# A nanobody at an acidic face of bacterial arsenate reductase

The target is a bacterial arsenate reductase, an enzyme that reduces arsenate to arsenite. The site considered here poses a problem of charge. Acidic side chains crowd its helices and the adjoining loops, but a basic residue, a few neutral polar ones and some greasy leucines sit among them. A binder has to answer the negative charge, find the small hydrophobic patches and still fit closely.

The binder is a nanobody, and both chains are numbered sequentially as shown. Every structure and every binding outcome below comes from a structure prediction model; none has been measured.

Target sequence: MSVVLYHNPDCSKSRALKSALEDRGQSFSVISYLQTPLSRSEILAVIGLLTEPPGAMVRKDRRFSELELDPSQYGEKASAENVADLLVDHPELMQRPILRGGHRAAIGRPLEQALDLL

Starting nanobody: QVQLVESGGGLAQAGGSLRLSCAASGRTSSAGLMAWFRQPPGKEREFVAAGSKDGGKTYYADSVKGRFTISRDNAKNTVYLQMNSLKPEDTAVYYCAAAHGKKSRKEELFRYWGQGTQVTVSS

Predicted complex (target, then binder):
């Protein structure tokens, strides 16, 4: 089973998941998505494997507000296509960490949600 | 992932009219807001008009209000600027721009830009 961590090293929760994988001896690869941005098709693939709706991949933080985005467009009813188009242009808005293994993916918030994939 | 191509610029007499078009290709959700900016000779680029994809609000700079009308054909992914009662001070390069947002006049929030089309208004 190929395990991929979508990682932001400046994020404490992302670092915690990485450490937990290492402490368990889990073999995995790391994608630092701010340095090596995901393609639209990769983002859509991750969305399709998540248990959460697509809007959960969009951070509604200060940067989201600075971009004057419409929160209702990226909420519970957000389409995967709209989310992917945003995250291609604004990878800083992608929720992290994300763990992908086999045909499943999870946002590591809380950490245990992602570890349960293993 | 959005390309913008302006057309319809050219030479007009004062008091005349021109209609600019901006065709967007690619992923239309990246053009939820489309706008026109212009750069007069020797001046900084300035906001002209904006319209959202949902057909809600249109927004105009005070200098063009009542003379210019922005409209949008979502089936063609095209935005138009109807420019009436043209003045020599409307002379500028007109740029089409697109953003994910729903409302903005801030140039820095527009991620996609066309190459521009020249409008020259003679007295």
């Amino acid at each position: 089973m190929s395990v991929v961590l979508y990682h932001n090293p400046d994020c404490s929760k992302s670092r915690a998941l990485k450490s937990a994988l290492e402490d368990r001896g889990q073999s995995f690869s790391v994608i630092s998505y701010l340095q090596t941005p995901l393609s639209r098709s990769e983002i859509l693939a991750v969305i399709g494997l998540l248990t959460e709706p697509p809007g959960a991949m969009v951070r509604k933080d200060r940067r989201f507000s600075e971009l004057e985005l419409d929160p209702s467009q990226y909420g519970e009813k957000a389409s995967a296509e709209n989310v992917a188009d945003l995250l291609v242009d604004h990878p800083e808005l992608m929720q992290r960490p994300i763990l992908r293994g086999g045909h499943r993916a999870a946002i590591g918030r809380p950490l245990e949600q992602a570890l349960d994939l293993l | 992932q959005v390309q913008l191509v302006e057309s319809g610029g050219g030479l007009a007499q004062a008091g005349g009219s021109l209609r600019l078009s901006c065709a967007a290709s690619g992923r239309t959700s990246s053009a939820g807001l489309m706008a026109w900016f212009r750069q007069p000779p020797g001046k900084e680029r300035e906001f002209v008009a904006a319209g959202s994809k949902d057909g809600g609000k249109t927004y105009y700079a005070d200098s063009v209000k009542g003379r210019f009308t922005i409209s949008r054909d979502n089936a063609k992914n095209t935005v138009y600027l109807q420019m009436n009662s043209l003045k020599p001070e409307d002379t500028a390069v007109y740029y089409c721009a697109a953003a994910h947002g729903k409302k903005s006049r801030k140039e820095e929030l527009f991620r996609y830009w066309g190459q521009g089309t020249q409008v020259t208004v003679s007295s």

In the starting model, the nanobody's CDR1 places Arg27 against the target's Arg40, a like charge, and Asp85, with which it forms a salt bridge. Binder Ser29 hydrogen-bonds to the same Asp85. The rest of the interface belongs to CDR3. His100 packs on target Asp85, Leu86 and Asp89 and hydrogen-bonds to Asp89, while Lys102 pairs with target Asp70 and Lys106 with Glu68. Leu109 covers target Leu67 and Glu68, and Arg111 and Tyr112 both engage Asp89. This design is the first incumbent, and each variant is compared with whichever incumbent stands at the time.

## 1. p.Gly101Trp

This swap puts the largest side chain in place of the smallest, in the middle of CDR3. Binder Gly101 makes only slight contact with the target's Glu68 and Leu69.

The variant is predicted to diminish binding, and the incumbent stays. The model does not place Trp101 with confidence, so its contacts cannot be read. A likely reason is size: a bulky indole may not fit where glycine sits so close to the target.

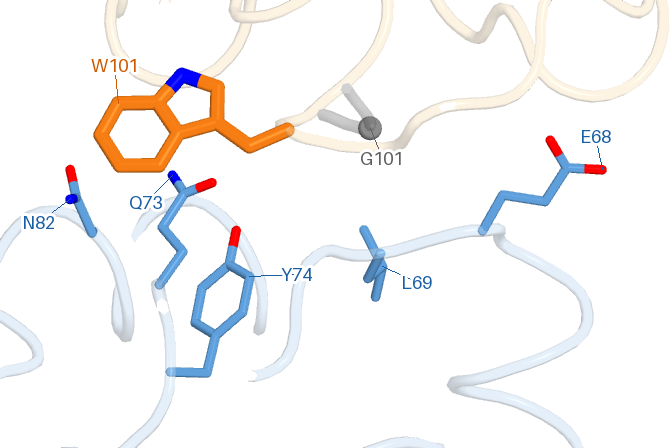
Close-up of p.Gly101Trp laid onto the earlier design's pose, with the old side chain gray, the new one orange and target residues Glu68, Leu69, Gln73, Tyr74 and Asn82 blue. In every panel, a dashed line is a polar contact in that particular model; only those that persist from model to model count as bonds in the text.

## 2. p.Ser29Asp + p.Ser104Val

One swap falls in CDR1, the other in CDR3. Binder Ser29 hydrogen-bonds to target Asp85, and binder Ser104 just grazes target Glu68.

Computed binding goes down, and neither swap is kept. Neither new side chain has a trustworthy position. Aspartate brings a negative charge towards an acidic neighbour, Asp85, which probably counts against it, though the pair does not show how much each swap contributes.

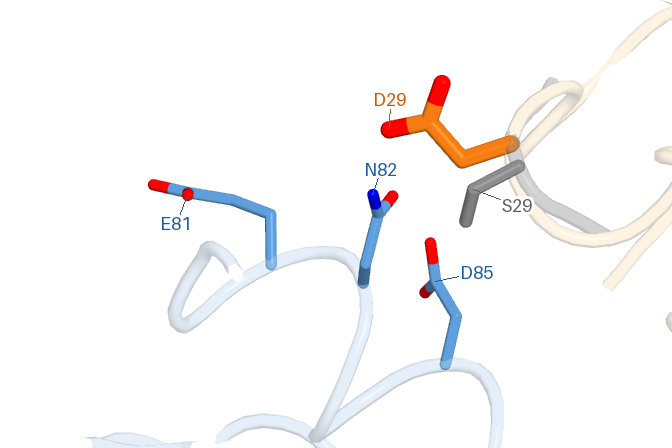
Close-up of p.Ser29Asp with target residues Glu81, Asn82 and Asp85.

## 3. p.His100Gln + p.Lys103Tyr

Both swaps are in CDR3. Binder His100 packs on the target's Asp85, Leu86 and Asp89 and hydrogen-bonds to Asp89; binder Lys103 has a marginal contact with target Glu68.

This variant, too, is predicted to diminish binding, leaving the incumbent unchanged. The modelled positions of Gln100 and Tyr103 are uncertain. Together the swaps remove a ring beside Leu86 and a positive charge beside Glu68. Either loss could matter, and the variant cannot separate them.

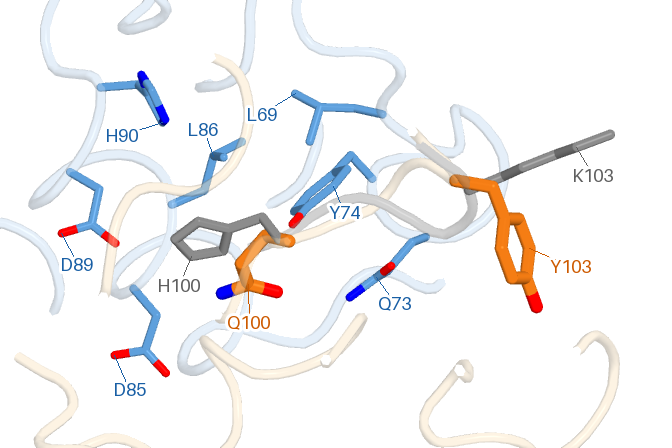
Close-up of p.His100Gln and p.Lys103Tyr laid onto the earlier design's pose, with target residues Leu69, Gln73, Tyr74, Asp85, Leu86, Asp89 and His90.

## 4. p.Ser104Gln + p.Leu109Tyr

Two more CDR3 positions change here. Binder Ser104 lies at the edge of target Glu68, while binder Leu109 packs on target Leu67 and Glu68.

Computed binding goes down again, and the incumbent holds. The model leaves both new side chains poorly defined. Tyrosine is larger and more polar than leucine, which may suit the greasy surface of Leu67 less well, but the glutamine could equally be at fault.

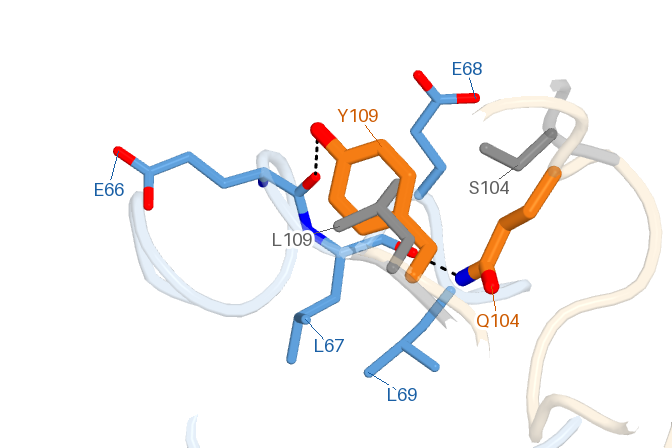
Close-up of p.Leu109Tyr and p.Ser104Gln with target residues Glu66, Leu67, Glu68 and Leu69.

## 5. p.Ala31Ile + p.Lys103Arg

Binder Ala31, in CDR1, has no steady contact with the target. Binder Lys103, in CDR3, touches target Glu68 only lightly. The second swap keeps the positive charge and changes the group that carries it.

The pair is predicted to boost binding, and both swaps pass into a new incumbent. Arg103 now packs on target Glu68 and forms a salt bridge with it, whereas Ile31 still touches nothing steadily. Nearby contacts shift as well: binder Ser29 exchanges its hydrogen bond to Asp85 for one to target Asn82, Ser30 packs on Asn82, Lys106 gives up its salt bridge with Glu68, and Leu109 no longer packs on Glu68. Arginine's larger charged group may engage the glutamate better, but the isoleucine's share is unknown.

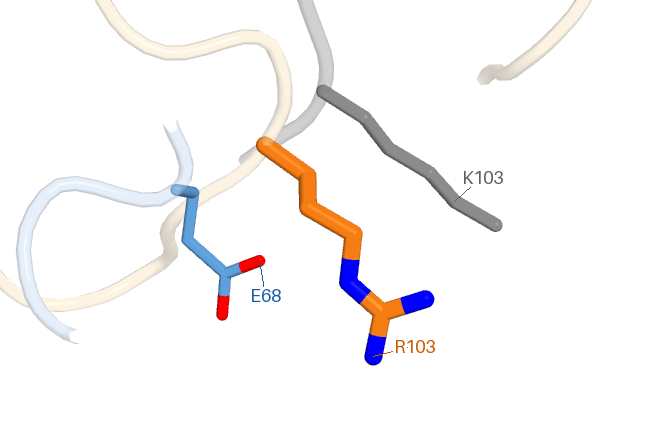
Close-up of p.Lys103Arg with target residue Glu68.

## 6. p.Ser104Gly

This single CDR3 swap strips away a small polar side chain. In the incumbent, binder Ser104 has no steady contact with the target.

Computed binding goes up, and Gly104 joins the incumbent. The glycine makes no steady contact either, though binder Leu109 packs on target Glu68 once more. That one change hardly explains the gain, and the cause remains open.

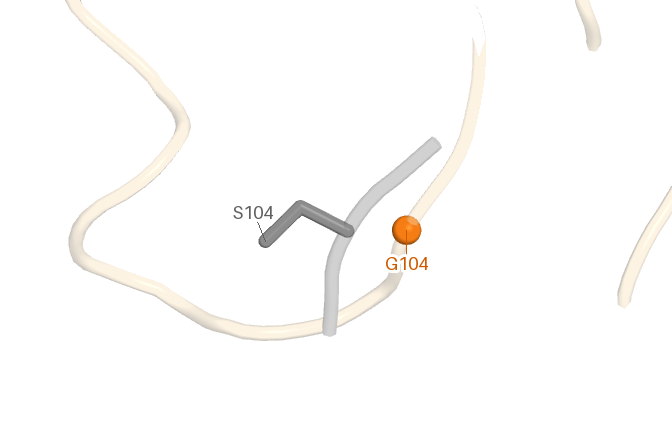
Close-up of p.Ser104Gly, where no target residue is close enough to be drawn.

## 7. p.Ile31Val + p.Lys102Gly

Binder Ile31 has no steady partner on the target. Binder Lys102, in CDR3, packs on target Asp70, and its backbone hydrogen-bonds with the backbone of target Glu68.

The variant is predicted to diminish binding sharply, so the incumbent keeps both residues. Val31 remains without a steady contact, Gly102 keeps only a faint touch on Glu68, and binder Tyr112 stops packing on target Asp89. Losing a positive side chain beside Asp70 is the likelier cause, although two swaps were made.

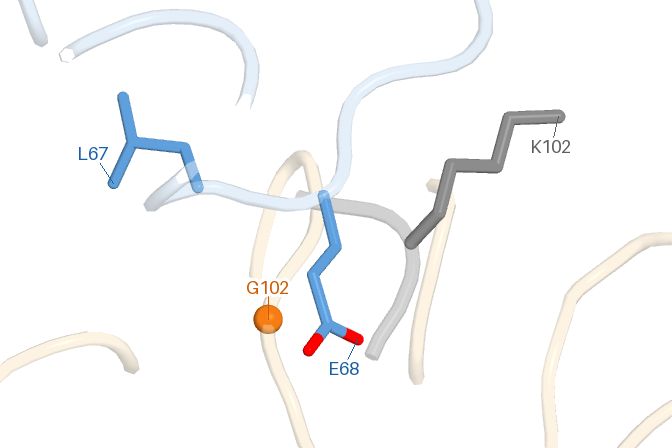
Close-up of p.Lys102Gly, with the old binder laid onto the new pose and target residues Leu67 and Glu68.

## 8. p.Ala99Arg + p.Lys102Gly

Here a positive side chain appears at one CDR3 position and disappears from another. Binder Ala99 has no steady target contact; binder Lys102 has the contacts with Glu68 and Asp70 just described.

Computed binding goes down, and the incumbent stands. Arg99 does find partners, hydrogen-bonding to the backbone of target Leu67 and Glu68. The backbone of binder Gly101 also gains hydrogen bonds, to the backbone of target Asp70 and to Tyr74, and Ser30 packs on Asp85. Against this, Gly102 only skims the surface, Ser29 and Ser30 lose Asn82, and Arg103 no longer packs on Glu68. A charge placed at 99 apparently does not replace the one removed at 102.

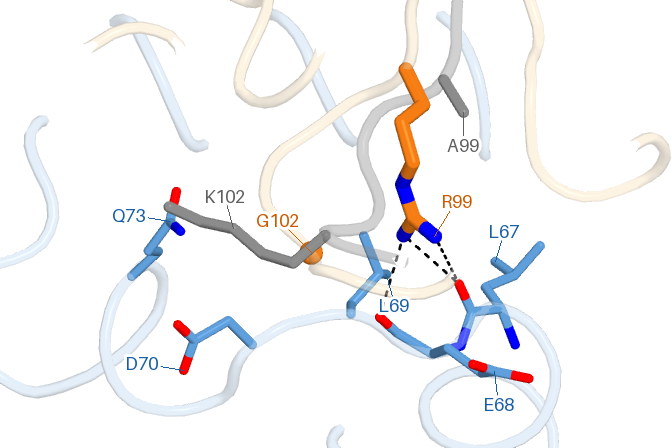
Close-up of p.Lys102Gly and p.Ala99Arg with target residues Leu67, Glu68, Leu69, Asp70 and Gln73.

## 9. p.Ser29Asp + p.Tyr112Phe

Binder Ser29, in CDR1, now hydrogen-bonds to target Asn82. Binder Tyr112, in CDR3, packs on target Asp89 and hydrogen-bonds to it.

Together the swaps are predicted to diminish binding by a large margin, and neither is carried forward. The new side chains have no dependable placement. Aspartate adds negative charge to an acidic neighbourhood, and phenylalanine lacks the hydroxyl that makes tyrosine polar; either change could hurt.

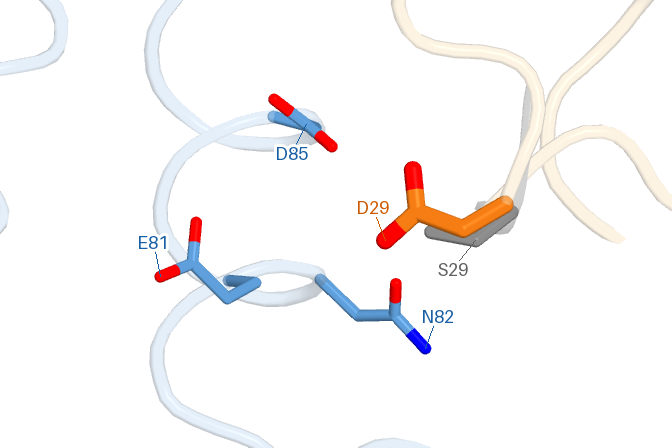
Close-up of p.Ser29Asp laid onto the earlier design's pose, with target residues Glu81, Asn82 and Asp85.

## 10. p.Arg27Asp + p.His100Trp

The first swap reverses a charge in CDR1, where binder Arg27 packs on target Arg40 and Asp85. The second enlarges an aromatic ring in CDR3, where binder His100 packs on target Leu86 and Asp89 and hydrogen-bonds to Asp89.

Computed binding goes down steeply, and the incumbent survives. Neither replacement is confidently positioned. Asp27 might ease the like charge at Arg40 but would bring another acid towards Asp85, while Trp100 may simply be too big. The pair leaves the blame undivided.

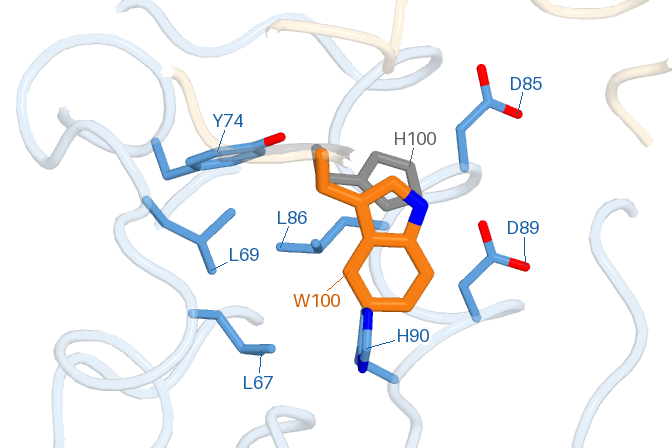
Close-up of p.His100Trp laid onto the earlier design's pose, with target residues Leu67, Leu69, Tyr74, Asp85, Leu86, Asp89 and His90.

## 11. p.Ala99Arg

The arginine at CDR3 position 99 returns, this time alone and with binder Lys102 intact. Binder Ala99 has no steady contact to lose.

On its own, the swap is predicted to diminish binding greatly, and alanine stays in the incumbent. The model does not settle on a reliable position for Arg99. Its positive charge ought to suit an acidic site, so the problem may be the bulk of a long side chain where a small one sat.

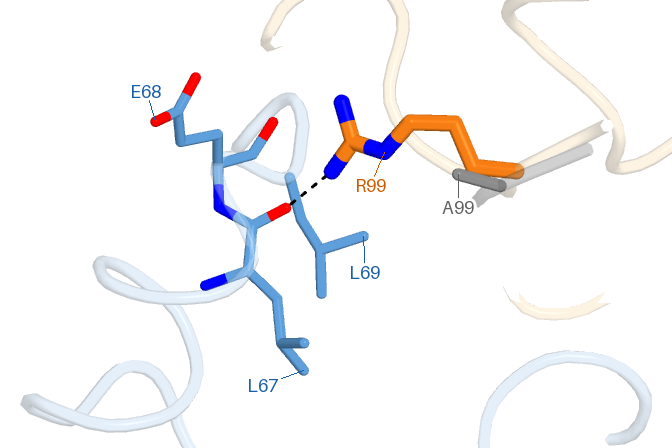
Close-up of p.Ala99Arg with target residues Leu67, Glu68 and Leu69.

## 12. p.Ser30Gly + p.Lys102Leu

Binder Ser30, in CDR1, packs on target Asn82. In CDR3, leucine keeps some of the bulk of Lys102 but none of its charge, next to target Asp70.

Computed binding goes down, and the incumbent is unchanged. Leu102 preserves both the backbone hydrogen bond with Glu68 and the packing on Asp70. Gly30 only brushes target Gln73, Tyr74 and Asn82, and binder Leu109 no longer packs on Glu68. The missing positive charge beside Asp70 is a plausible reason, but Gly30 may contribute.

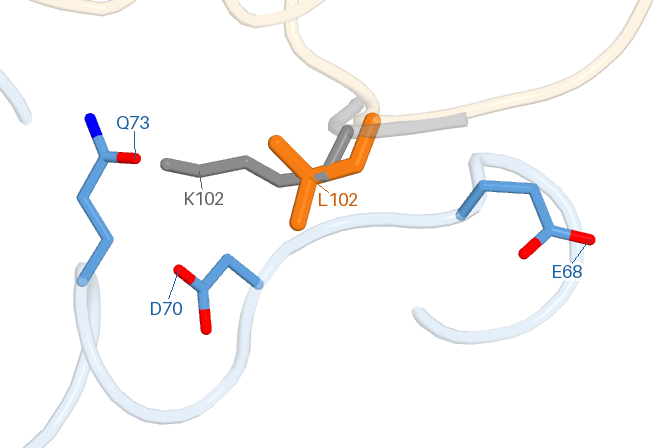
Close-up of p.Lys102Leu with target residues Glu68, Asp70 and Gln73.

## 13. p.Lys102Gly

This variant tests the CDR3 glycine by itself. Binder Lys102 packs on target Asp70 and shares a backbone hydrogen bond with Glu68.

The single swap is predicted to diminish binding severely, and lysine remains. Gly102 retains the backbone hydrogen bond but not the packing on Asp70, and binder Arg103 loses its salt bridge with Glu68. Since the backbone link persists, the lysine side chain, with its bulk and positive charge, probably matters here.

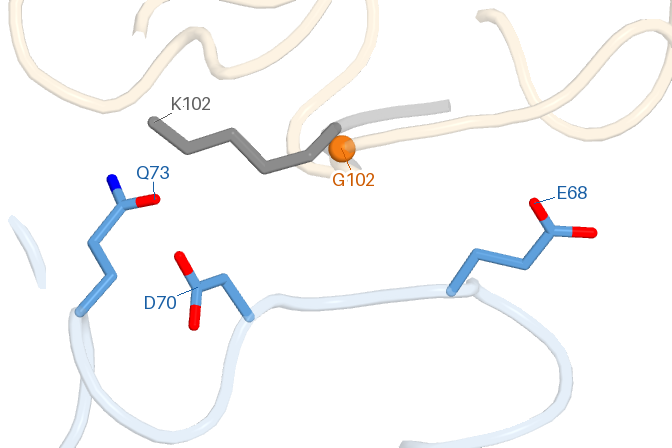
Close-up of p.Lys102Gly with target residues Glu68, Asp70 and Gln73.

## 14. p.Arg27Lys + p.Leu109Tyr

Binder Arg27 lies against target Arg40 and Asp85, and lysine would keep its charge. Binder Leu109 packs on target Leu67 and Glu68.

The variant falls far below the incumbent in computed binding, and both swaps are dropped. Neither new side chain is placed reliably. Tyrosine's size and polarity may again sit poorly against Leu67, but the change at 27 prevents a firm reading.

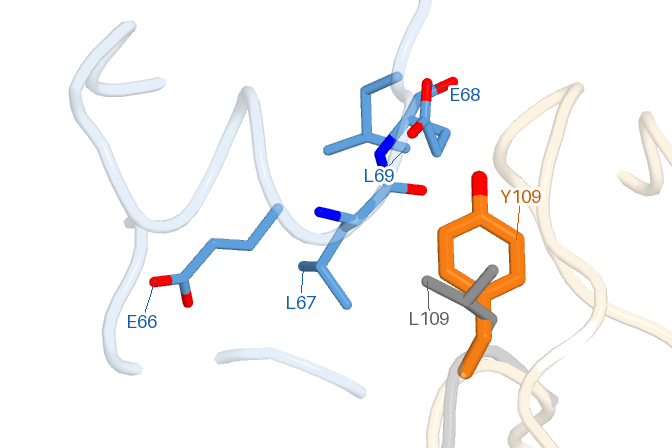
Close-up of p.Leu109Tyr laid onto the earlier design's pose, with target residues Glu66, Leu67, Glu68 and Leu69.

## 15. p.Gly55Leu + p.Arg111Asn

Binder Gly55, in CDR2, has no steady target contact. Binder Arg111, in CDR3, packs on target Asp89 and forms a salt bridge with it, which asparagine cannot do.

The pair is predicted to boost binding, and both swaps enter the incumbent. Asn111 still packs on Asp89 and gains a hydrogen bond to target His90, while Leu55 makes no steady contact. A compact polar side chain may serve as well as a charged one at this spot, though the contribution of Leu55 is unresolved.

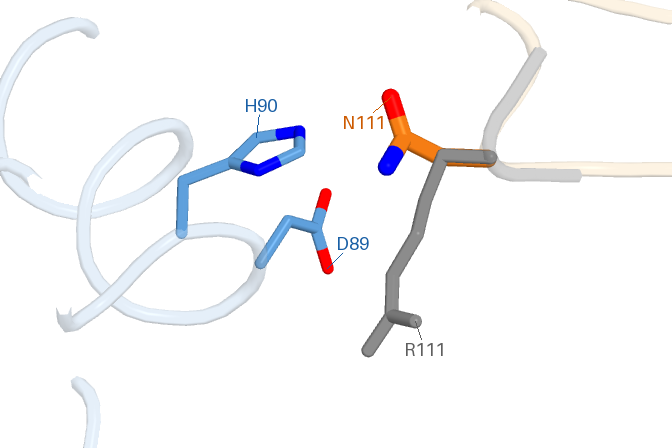
Close-up of p.Arg111Asn with target residues Asp89 and His90.

## 16. p.His100Lys

This CDR3 swap trades a ring for a flexible, positively charged chain. Binder His100 packs on target Asp85, Leu86 and Asp89 and hydrogen-bonds to Asp89.

Computed binding goes down markedly, and histidine stays. Lys100 has no confident position in the model. With two aspartates nearby, extra positive charge might seem welcome, so the loss of the aromatic ring is a reasonable suspect.

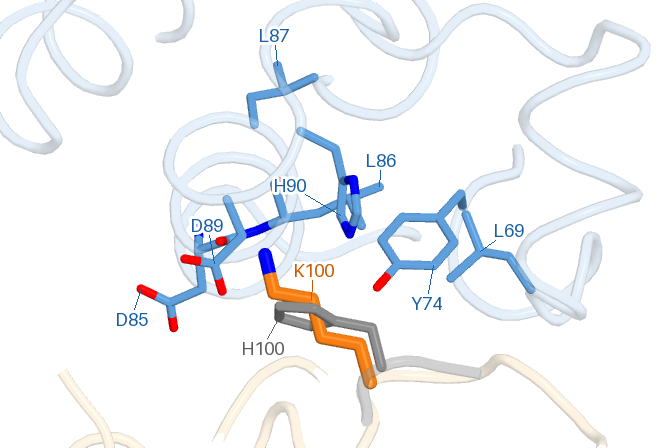
Close-up of p.His100Lys laid onto the earlier design's pose, with target residues Leu69, Tyr74, Asp85, Leu86, Leu87, Asp89 and His90.

## The final design

The best design overall is the incumbent formed by p.Gly55Leu + p.Arg111Asn, which also carries p.Ala31Ile, p.Lys103Arg and p.Ser104Gly. It is predicted to bind far better than the starting nanobody, and its modelled interface is moderately confident.

Final nanobody: QVQLVESGGGLAQAGGSLRLSCAASGRTSSIGLMAWFRQPPGKEREFVAAGSKDLGKTYYADSVKGRFTISRDNAKNTVYLQMNSLKPEDTAVYYCAAAHGKRGRKEELFNYWGQGTQVTVSS

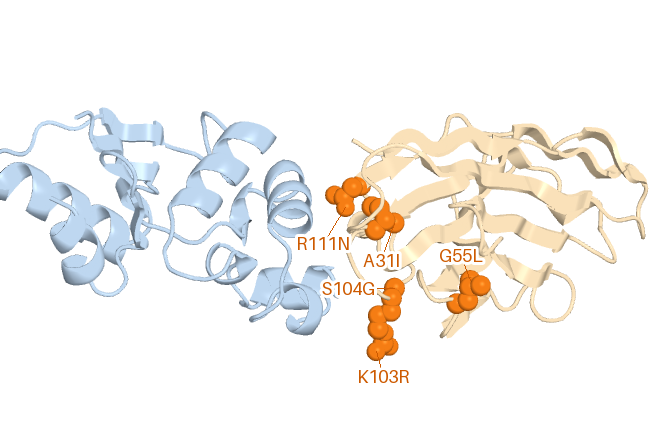
The whole final complex, with the target pale blue, the binder pale orange and the side chains that differ from the start shown as orange spheres.

## What this target wants from a binder

The predictions favor a CDR3 that meets the acidic surface with a few well-placed side chains. The clearest case is binder position 102, where a lysine beside target Asp70 is preferred: glycine alone is strongly unfavorable, and leucine, tested with another swap, does no better than lose ground. Position 100 favors histidine, which is compact, aromatic and polar at once. Lysine alone fails there in the model, and glutamine and tungsten-sized tryptophan fare badly in pairs.

Other preferences are less certain because the edits came together. Arginine at 103 suits Glu68, asparagine at 111 can serve Asp89 and His90, and leucine at 109 looks better than tyrosine against Leu67. Tyr112 and Arg27 are best left alone until tested singly. In CDR1, Ser29 and Ser30 lie near Asn82, and an aspartate at 29 is disfavored in both pairs that contain it.

Small residues also matter. The predictions favor glycine at 101 over tryptophan, alanine at 99 over arginine, and glycine at 104 over serine, the last for no visible reason. What to avoid, then, is added acid near Asp85, bulk in the tight parts of CDR3, and the assumption that any extra positive charge will help: on this surface, its position appears to count as much as its sign.